# Shaping a minibinder against a DivIVA domain protein

The target is a DivIVA domain-containing protein from Kroppenstedtia, and the sequence shown may be just one domain of it. Its binding site is largely helical, mixing hydrophobic and polar side chains with many acidic ones.

Target sequence: MLTLLDLHNQEFRRAFRGYDCEEVDTYMVQVIESYEIMTRRADWSLEQGVPVTAEGKRLLSPLEIHNQEFKRKFRGYDMDHVNDFLDRVIQSMEQLIQEKDNS

Starting binder, 77 residues with three helices: SELIEKMLAFARKYRRARREMRRALRAGGISKEEQERLLAEVVAYFDEYKKYMSLVQERLGLNLGDVAELIKEDEQQ

In silico complex, binder last:
């Protein structure tokens, strides 16, 4: 299970052709926000597969993260490195969702 | 706009705090307490950054790509 430290500490190596770094970095802000809420708050629930807070704030779902696309850039972030990390985030979110349903 | 300037200022603070934390973790030998202090600073600036990022998108009608471009332009200075 990923921690908030893991998310903030993650660095991506560069590749000849990679993802636009600023797009990945700004998307990671939304990912970290959603993950922090899901790990630290108890007042979220699923609405049609999407995590939602009691205030009605819509969080990122595993499906949305899986489907996210980034522009390609010369010397951007290594695409496999980014994809592998996002897969780990998805797996951790799926575990949090399953734990929420079981409790 | 004032919202954009605040977003960029906190983005810079967040990136700086994050660099310090990453450097310290790579060097090793820091206590659990120091690790927690570094992370706490990173999280504090992150909270301000995400707050203003959301406001910029909501009130100025900018999408994530627009925000990413603004941050890219700021980093080139």

The site includes a patch around target Leu5, His8 and Glu11 and a longer stretch from target Asp20 to Glu36. All structures and changes in binding described here come from computation, with nothing measured at the bench. Each design applies one or more swaps to the best binder so far, called the reference.

## 1. L64E

Binder Leu64, in helix 3, rests against target Thr26 and Tyr27. With glutamate in its place, the modelled interface deteriorates.

Glu64 hydrogen-bonds to target Gln30 but gives up the leucine's packing, and binder Met53 loses touch with target Thr26. The new bond apparently cannot pay for placing a charge on a mostly uncharged patch. The starting binder remains the reference.

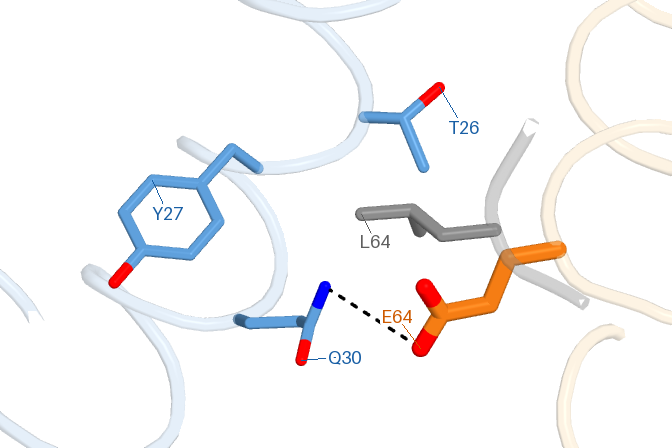
L64E beside target Thr26, Tyr27 and Gln30, with the old side chain gray, the new one orange and target residues blue. Dashes in these pictures mark polar contacts in a single prediction; only those that persist from model to model count as bonds in the text.

## 2. F46L+K72M

Binder Phe46, in helix 2, lies against target His8, Val29 and Ile32. Binder Lys72, in helix 3, touches target Glu22 and sits near the like charge of target Lys73. The modelled interface deteriorates sharply, and both swaps are dropped.

No reliable binding arrangement emerges. Leucine may be too small to span the surface covered by the ring, but the swap at position 72 could also be responsible.

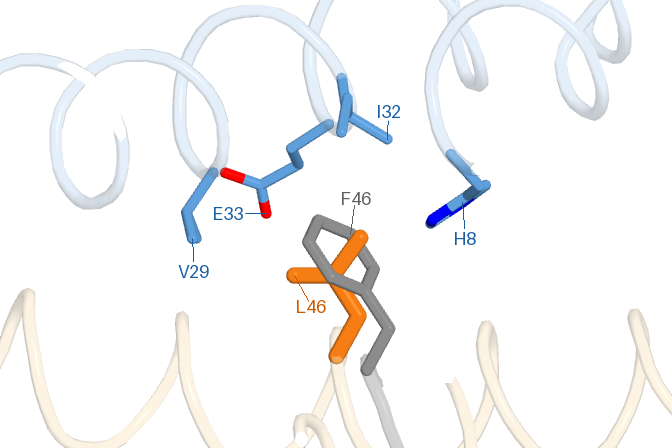
F46L with target His8, Val29, Ile32 and Glu33.

## 3. L64Q

Glutamine replaces binder Leu64 over target Thr26 and Tyr27. The modelled interface is essentially unchanged, so the reference stands.

Gln64 retains target Thr26 but not Tyr27, and binder Met53 again leaves target Thr26. A neutral amide seems easier to accommodate here than the similarly shaped but charged glutamate.

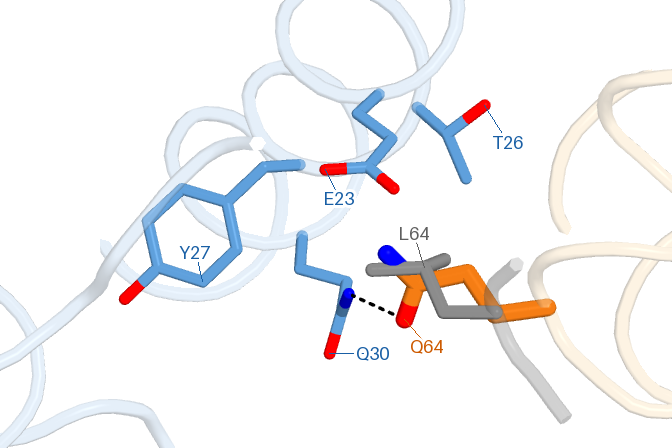
L64Q with target Glu23, Thr26, Tyr27 and Gln30.

## 4. L39F+L64E

Binder Leu39, in helix 2, touches target Leu5, while binder Leu64 covers target Thr26 and Tyr27. Swapping both makes the modelled interface deteriorate severely, and neither swap is kept.

The binder can no longer be placed with confidence. L64E was already unfavorable alone, but there are no dependable contacts to explain why the pair fares so much worse than the reference.

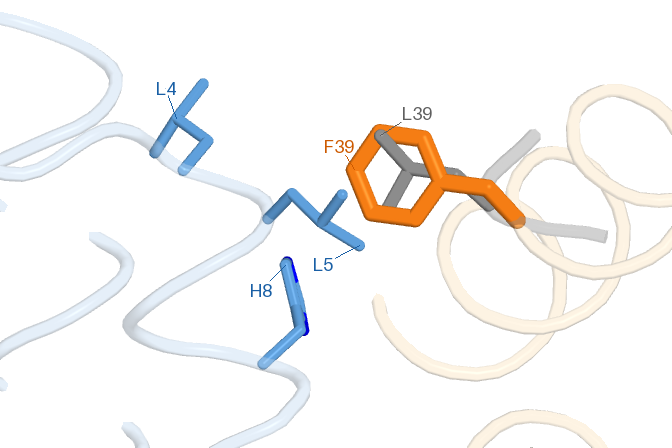
The L39F swap of this pair, with target Leu4, Leu5 and His8.

## 5. L39F

Here only binder Leu39, the neighbor of target Leu5, is swapped. The modelled interface holds about steady, and leucine stays in the reference.

Phe39 reaches target Leu4, Leu5 and His8, while binder Gln35 loses target Leu5. The ring evidently fits, although its broader contact brings no clear gain. By itself, it does not account for design 4.

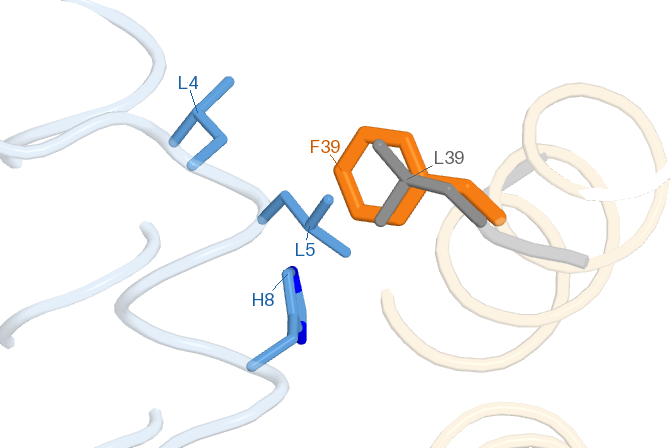
L39F with target Leu4, Leu5 and His8.

## 6. E75K

Binder Glu75, near the end of helix 3, lies close to target Glu22, which is also negative. With lysine there, the modelled interface improves, and this design becomes the reference.

Lys75 forms a salt bridge with target Glu22, so the likely gain is repulsion turned into attraction. Other contacts shift too: binder Val43 meets target Leu4, binder Glu69 approaches the like charge of target Asp20, and binder Gln35 and Lys50 lose target Leu5 and Glu36, respectively.

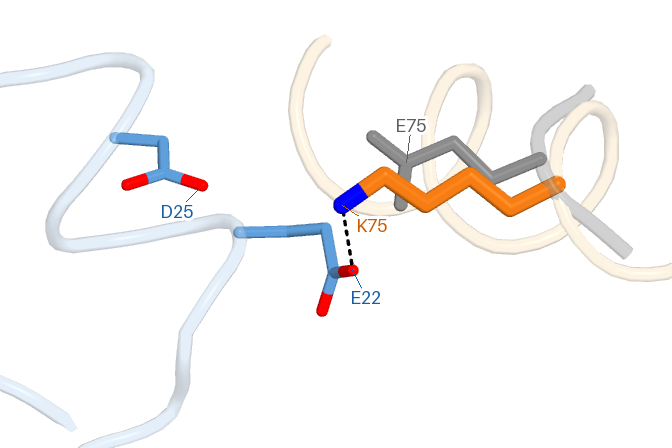
E75K with target Glu22 and Asp25.

## 7. L64Q

In the new reference, binder Leu64 touches target Thr26, Tyr27 and Gln30. When glutamine takes over, the modelled interface deteriorates, so leucine is retained.

Gln64 still meets target Thr26 and Tyr27 and hydrogen-bonds to Gln30, while binder Val43 loses target Leu4. An amide must shed water to pack, a cost its hydrogen bond may not repay. Comparison with design 3 suggests that the balance depends on the rest of the binder.

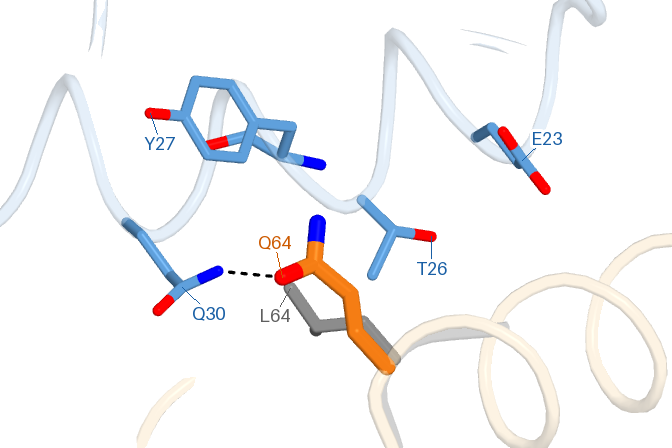
L64Q near target Glu23, Thr26, Tyr27 and Gln30.

## 8. R22N+K72N

Binder Arg22, in helix 1, lies along target Asn9 and forms a salt bridge with Glu11. Binder Lys72 pairs with target Asp20 and touches Glu22. With asparagine at both positions, the modelled interface deteriorates greatly, and the reference is unchanged.

Asn22 keeps its neighbors and hydrogen-bonds to target Glu11, and Asn72 still touches target Glu22, but neither forms a salt bridge. Losing long, positive side chains beside acidic ones is the probable cost, though the two swaps cannot be judged separately.

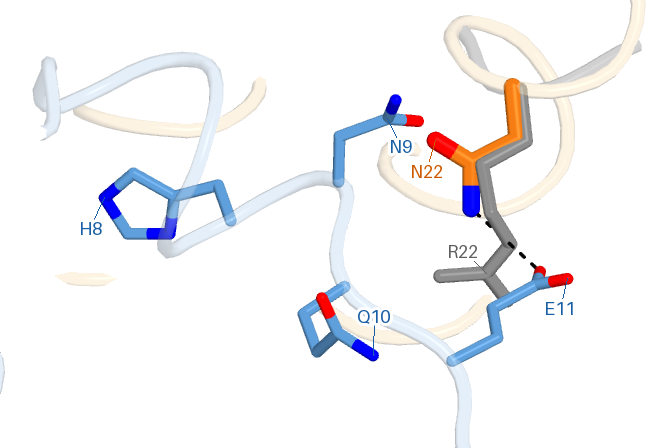
R22N with target His8, Asn9, Gln10 and Glu11.

## 9. E5Q+L64N

Binder Glu5, in helix 1, has no lasting target contact, whereas binder Leu64 meets target Thr26, Tyr27 and Gln30. Little changes in the quality of the modelled interface, and the pair is not carried forward.

Gln5 likewise finds no steady partner. Asn64 touches target Thr26 and hydrogen-bonds to Gln30. That bond may offset the reduced packing, although an indirect contribution from removing the charge of Glu5 cannot be excluded.

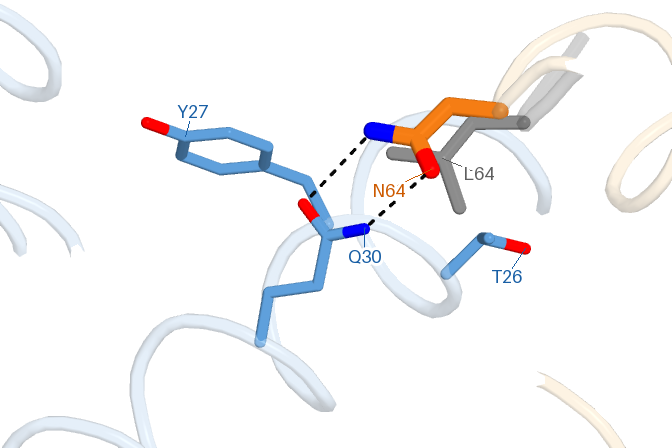
L64N with target Thr26, Tyr27 and Gln30.

## 10. R26K

Binder Arg26, in helix 1, forms a salt bridge with target Glu11. Lysine leaves the modelled interface about level, so arginine stays.

Lys26 makes the same bridge, suggesting that positive charge matters more here than the shape of the group carrying it.

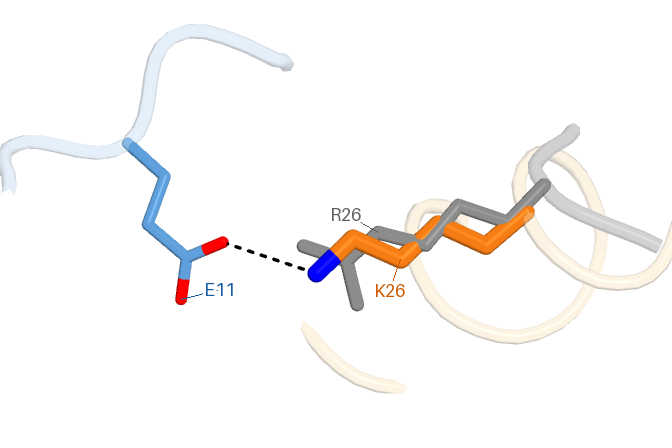
R26K with target Glu11.

## 11. R18L

Binder Arg18, in helix 1, hydrogen-bonds to the backbone of target His8 and Gln10. The modelled interface improves with leucine, and R18L joins E75K in the reference.

Leu18 rests against target His8. Binder Lys50 regains its bridge to target Glu36, while some packing elsewhere on target Leu4, Val29 and Gln30 is lost. A compact nonpolar side chain may suit the histidine better than a flexible arginine, whose hydrogen bonds must compete with water.

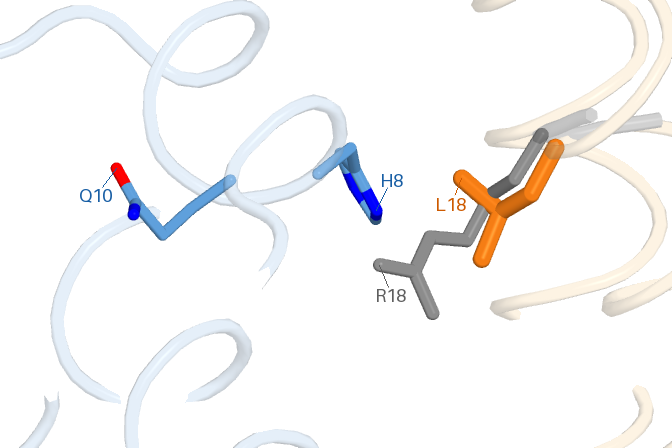
R18L with target His8 and Gln10.

## 12. L64Q

Binder Leu64, now touching target Thr26 and Tyr27, becomes glutamine with R18L present. The modelled interface deteriorates, and the swap is set aside.

Gln64 preserves that packing and hydrogen-bonds to target Gln30 and the backbone of Thr26. Binder Arg22 and Lys75 also gain bridges to target Glu11 and Asp25, respectively. These contacts do not explain the decline, though the cost of dehydrating the amide might.

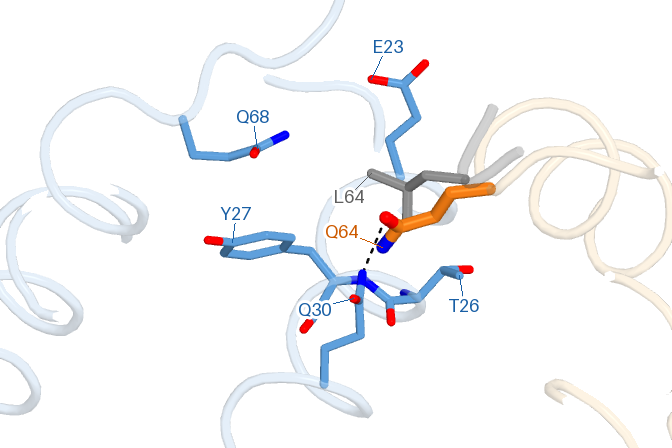
L64Q with target Glu23, Thr26, Tyr27, Gln30 and Gln68.

## 13. L39F

Phenylalanine replaces binder Leu39 beside target Leu5 in the updated reference. The result is a modelled interface of much the same quality, and the reference stands.

As in design 5, the ring extends to target Leu4 and His8. Binder Arg22 also gains a bridge to target Glu11. Leucine probably supplies most of the useful packing already.

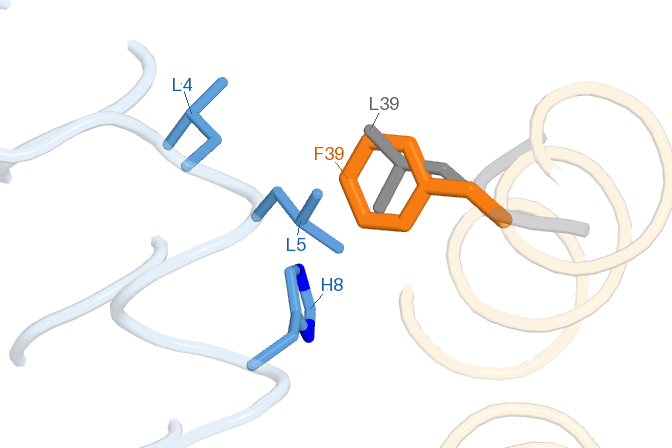
L39F beside target Leu4, Leu5 and His8.

## 14. R22Q+L39R

Binder Arg22 hydrogen-bonds to the backbone of target His8, Asn9 and Gln10 and lies against Asn9 and Glu11. Binder Leu39 touches target Leu5. After these swaps the modelled interface deteriorates drastically, and both are discarded.

The prediction yields no trustworthy placement. Glutamine may be unable to reproduce the arginine's backbone bonds, and Arg39 would bring a charge to a hydrophobic contact. Either or both could be at fault.

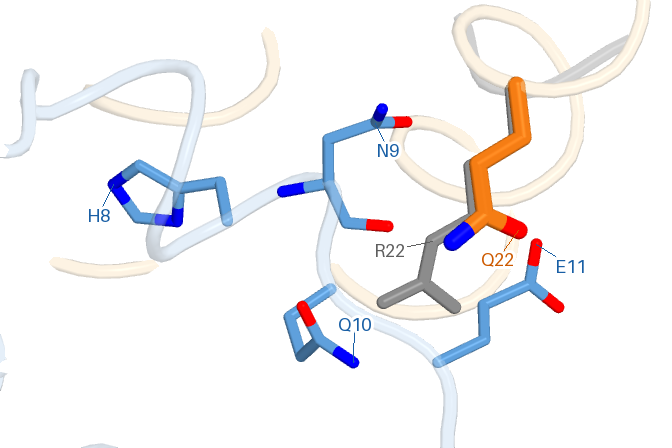
R22Q laid onto the earlier design's pose, with target His8, Asn9, Gln10 and Glu11.

## 15. L39F+L64Q

This pair replaces binder Leu39, against target Leu5, and binder Leu64, against target Thr26 and Tyr27. The modelled interface neither clearly improves nor deteriorates, so both leucines remain.

Phe39 covers target Leu4, Leu5 and His8, while Gln64 keeps the leucine's neighbors and hydrogen-bonds to target Gln30. Since L64Q alone was unfavorable on this reference, the ring may compensate for it, despite offering no gain by itself.

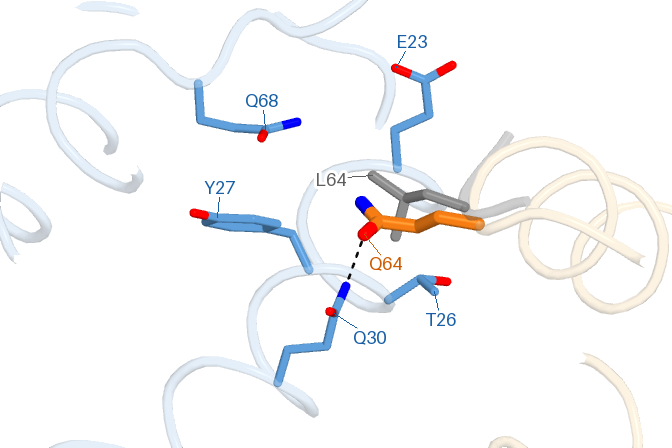
The L64Q swap of this pair, with target Glu23, Thr26, Tyr27, Gln30 and Gln68.

## 16. A68L

Binder Ala68, in helix 3, sits against target Glu22 and Glu23. With leucine, the modelled interface deteriorates steeply, and alanine is kept.

Leu68 touches target Glu23 and Thr26. Binder Met53 and Val67 lose target Thr26, and binder Leu64 loses target Tyr27. The larger side chain probably wedges the surfaces apart, a loss that new salt bridges elsewhere do not make up.

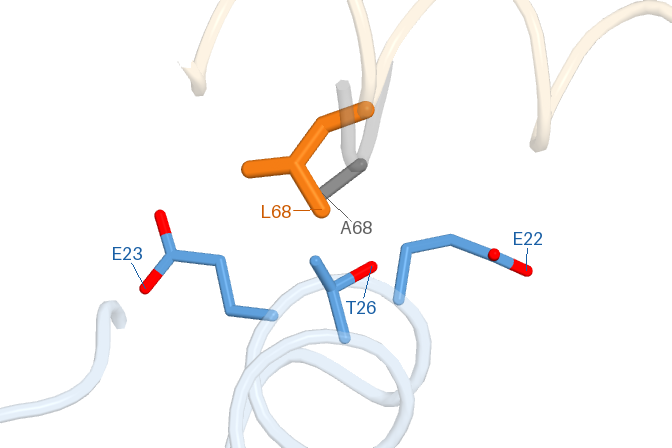
A68L with target Glu22, Glu23 and Thr26.

## 17. K50H+K72R

Binder Lys50, in helix 2, touches target Glu33 and pairs with Glu36. Binder Lys72 pairs with target Asp20 and touches Glu22, close to target Lys73. The modelled interface improves, and both swaps enter the reference.

His50 gives up the salt bridge and lies against target Val29 and Glu33. Arg72 bridges to both target Asp20 and Glu22, though it remains near Lys73, and binder Asp47 now approaches the like charge of target Glu33. Arginine's broad charged group, histidine's ring packing or both may supply the gain.

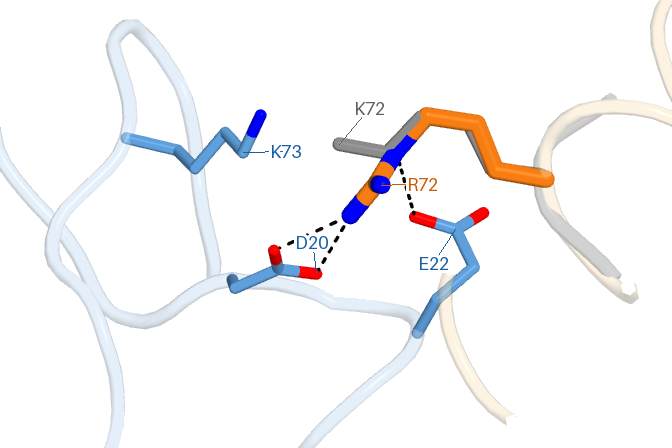
K72R with target Asp20, Glu22 and Lys73.

## What the target wants from a binder

The best overall is design 17, carrying R18L+K50H+K72R+E75K. Its modelled interface is greatly improved over the start and is predicted with confidence.

Final sequence: SELIEKMLAFARKYRRALREMRRALRAGGISKEEQERLLAEVVAYFDEYHKYMSLVQERLGLNLGDVAELIREDKQQ

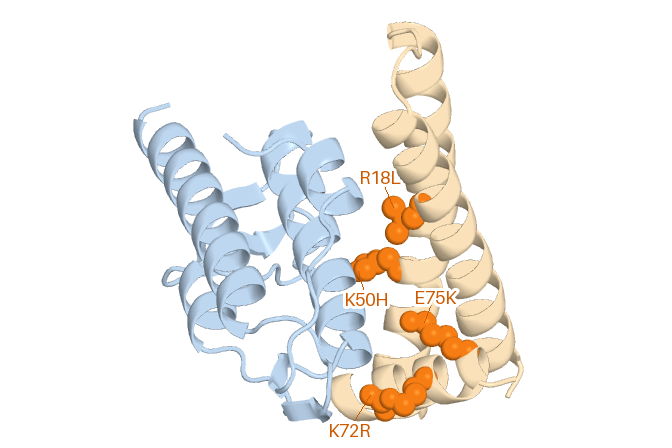
The final complex, with the target pale blue, the binder pale orange and side chains that differ from the start as orange spheres.

The predictions favor a largely nonpolar center. Binder Tyr14, Leu18, Met21, Leu39 and Val42 gather around target Leu5 and His8, while binder Phe46, Tyr49, His50 and Met53 cover target Val29. Leucine is preferred to arginine at binder position 18, and position 39 accepts leucine or phenylalanine. The other central positions were not swapped individually, so their roles are inferred mainly from contacts.

Around this center, the predictions favor long, positive side chains facing the target's acids: binder positions 22 and 26 toward target Glu11, and positions 72 and 75 toward target Asp20 and Glu22. The clearest evidence is for lysine at 75, while position 26 takes either lysine or arginine.

Where helix 3 meets the target, they favor a small residue at binder position 68 and leucine at 64, where polar replacements at best break even despite new hydrogen bonds. They disfavor bulk at 68 and negative charge at 64 or 75. On the less specific evidence of paired swaps, they also caution against shrinking binder Phe46, charging position 39, or removing the positive charge at 22 or 72.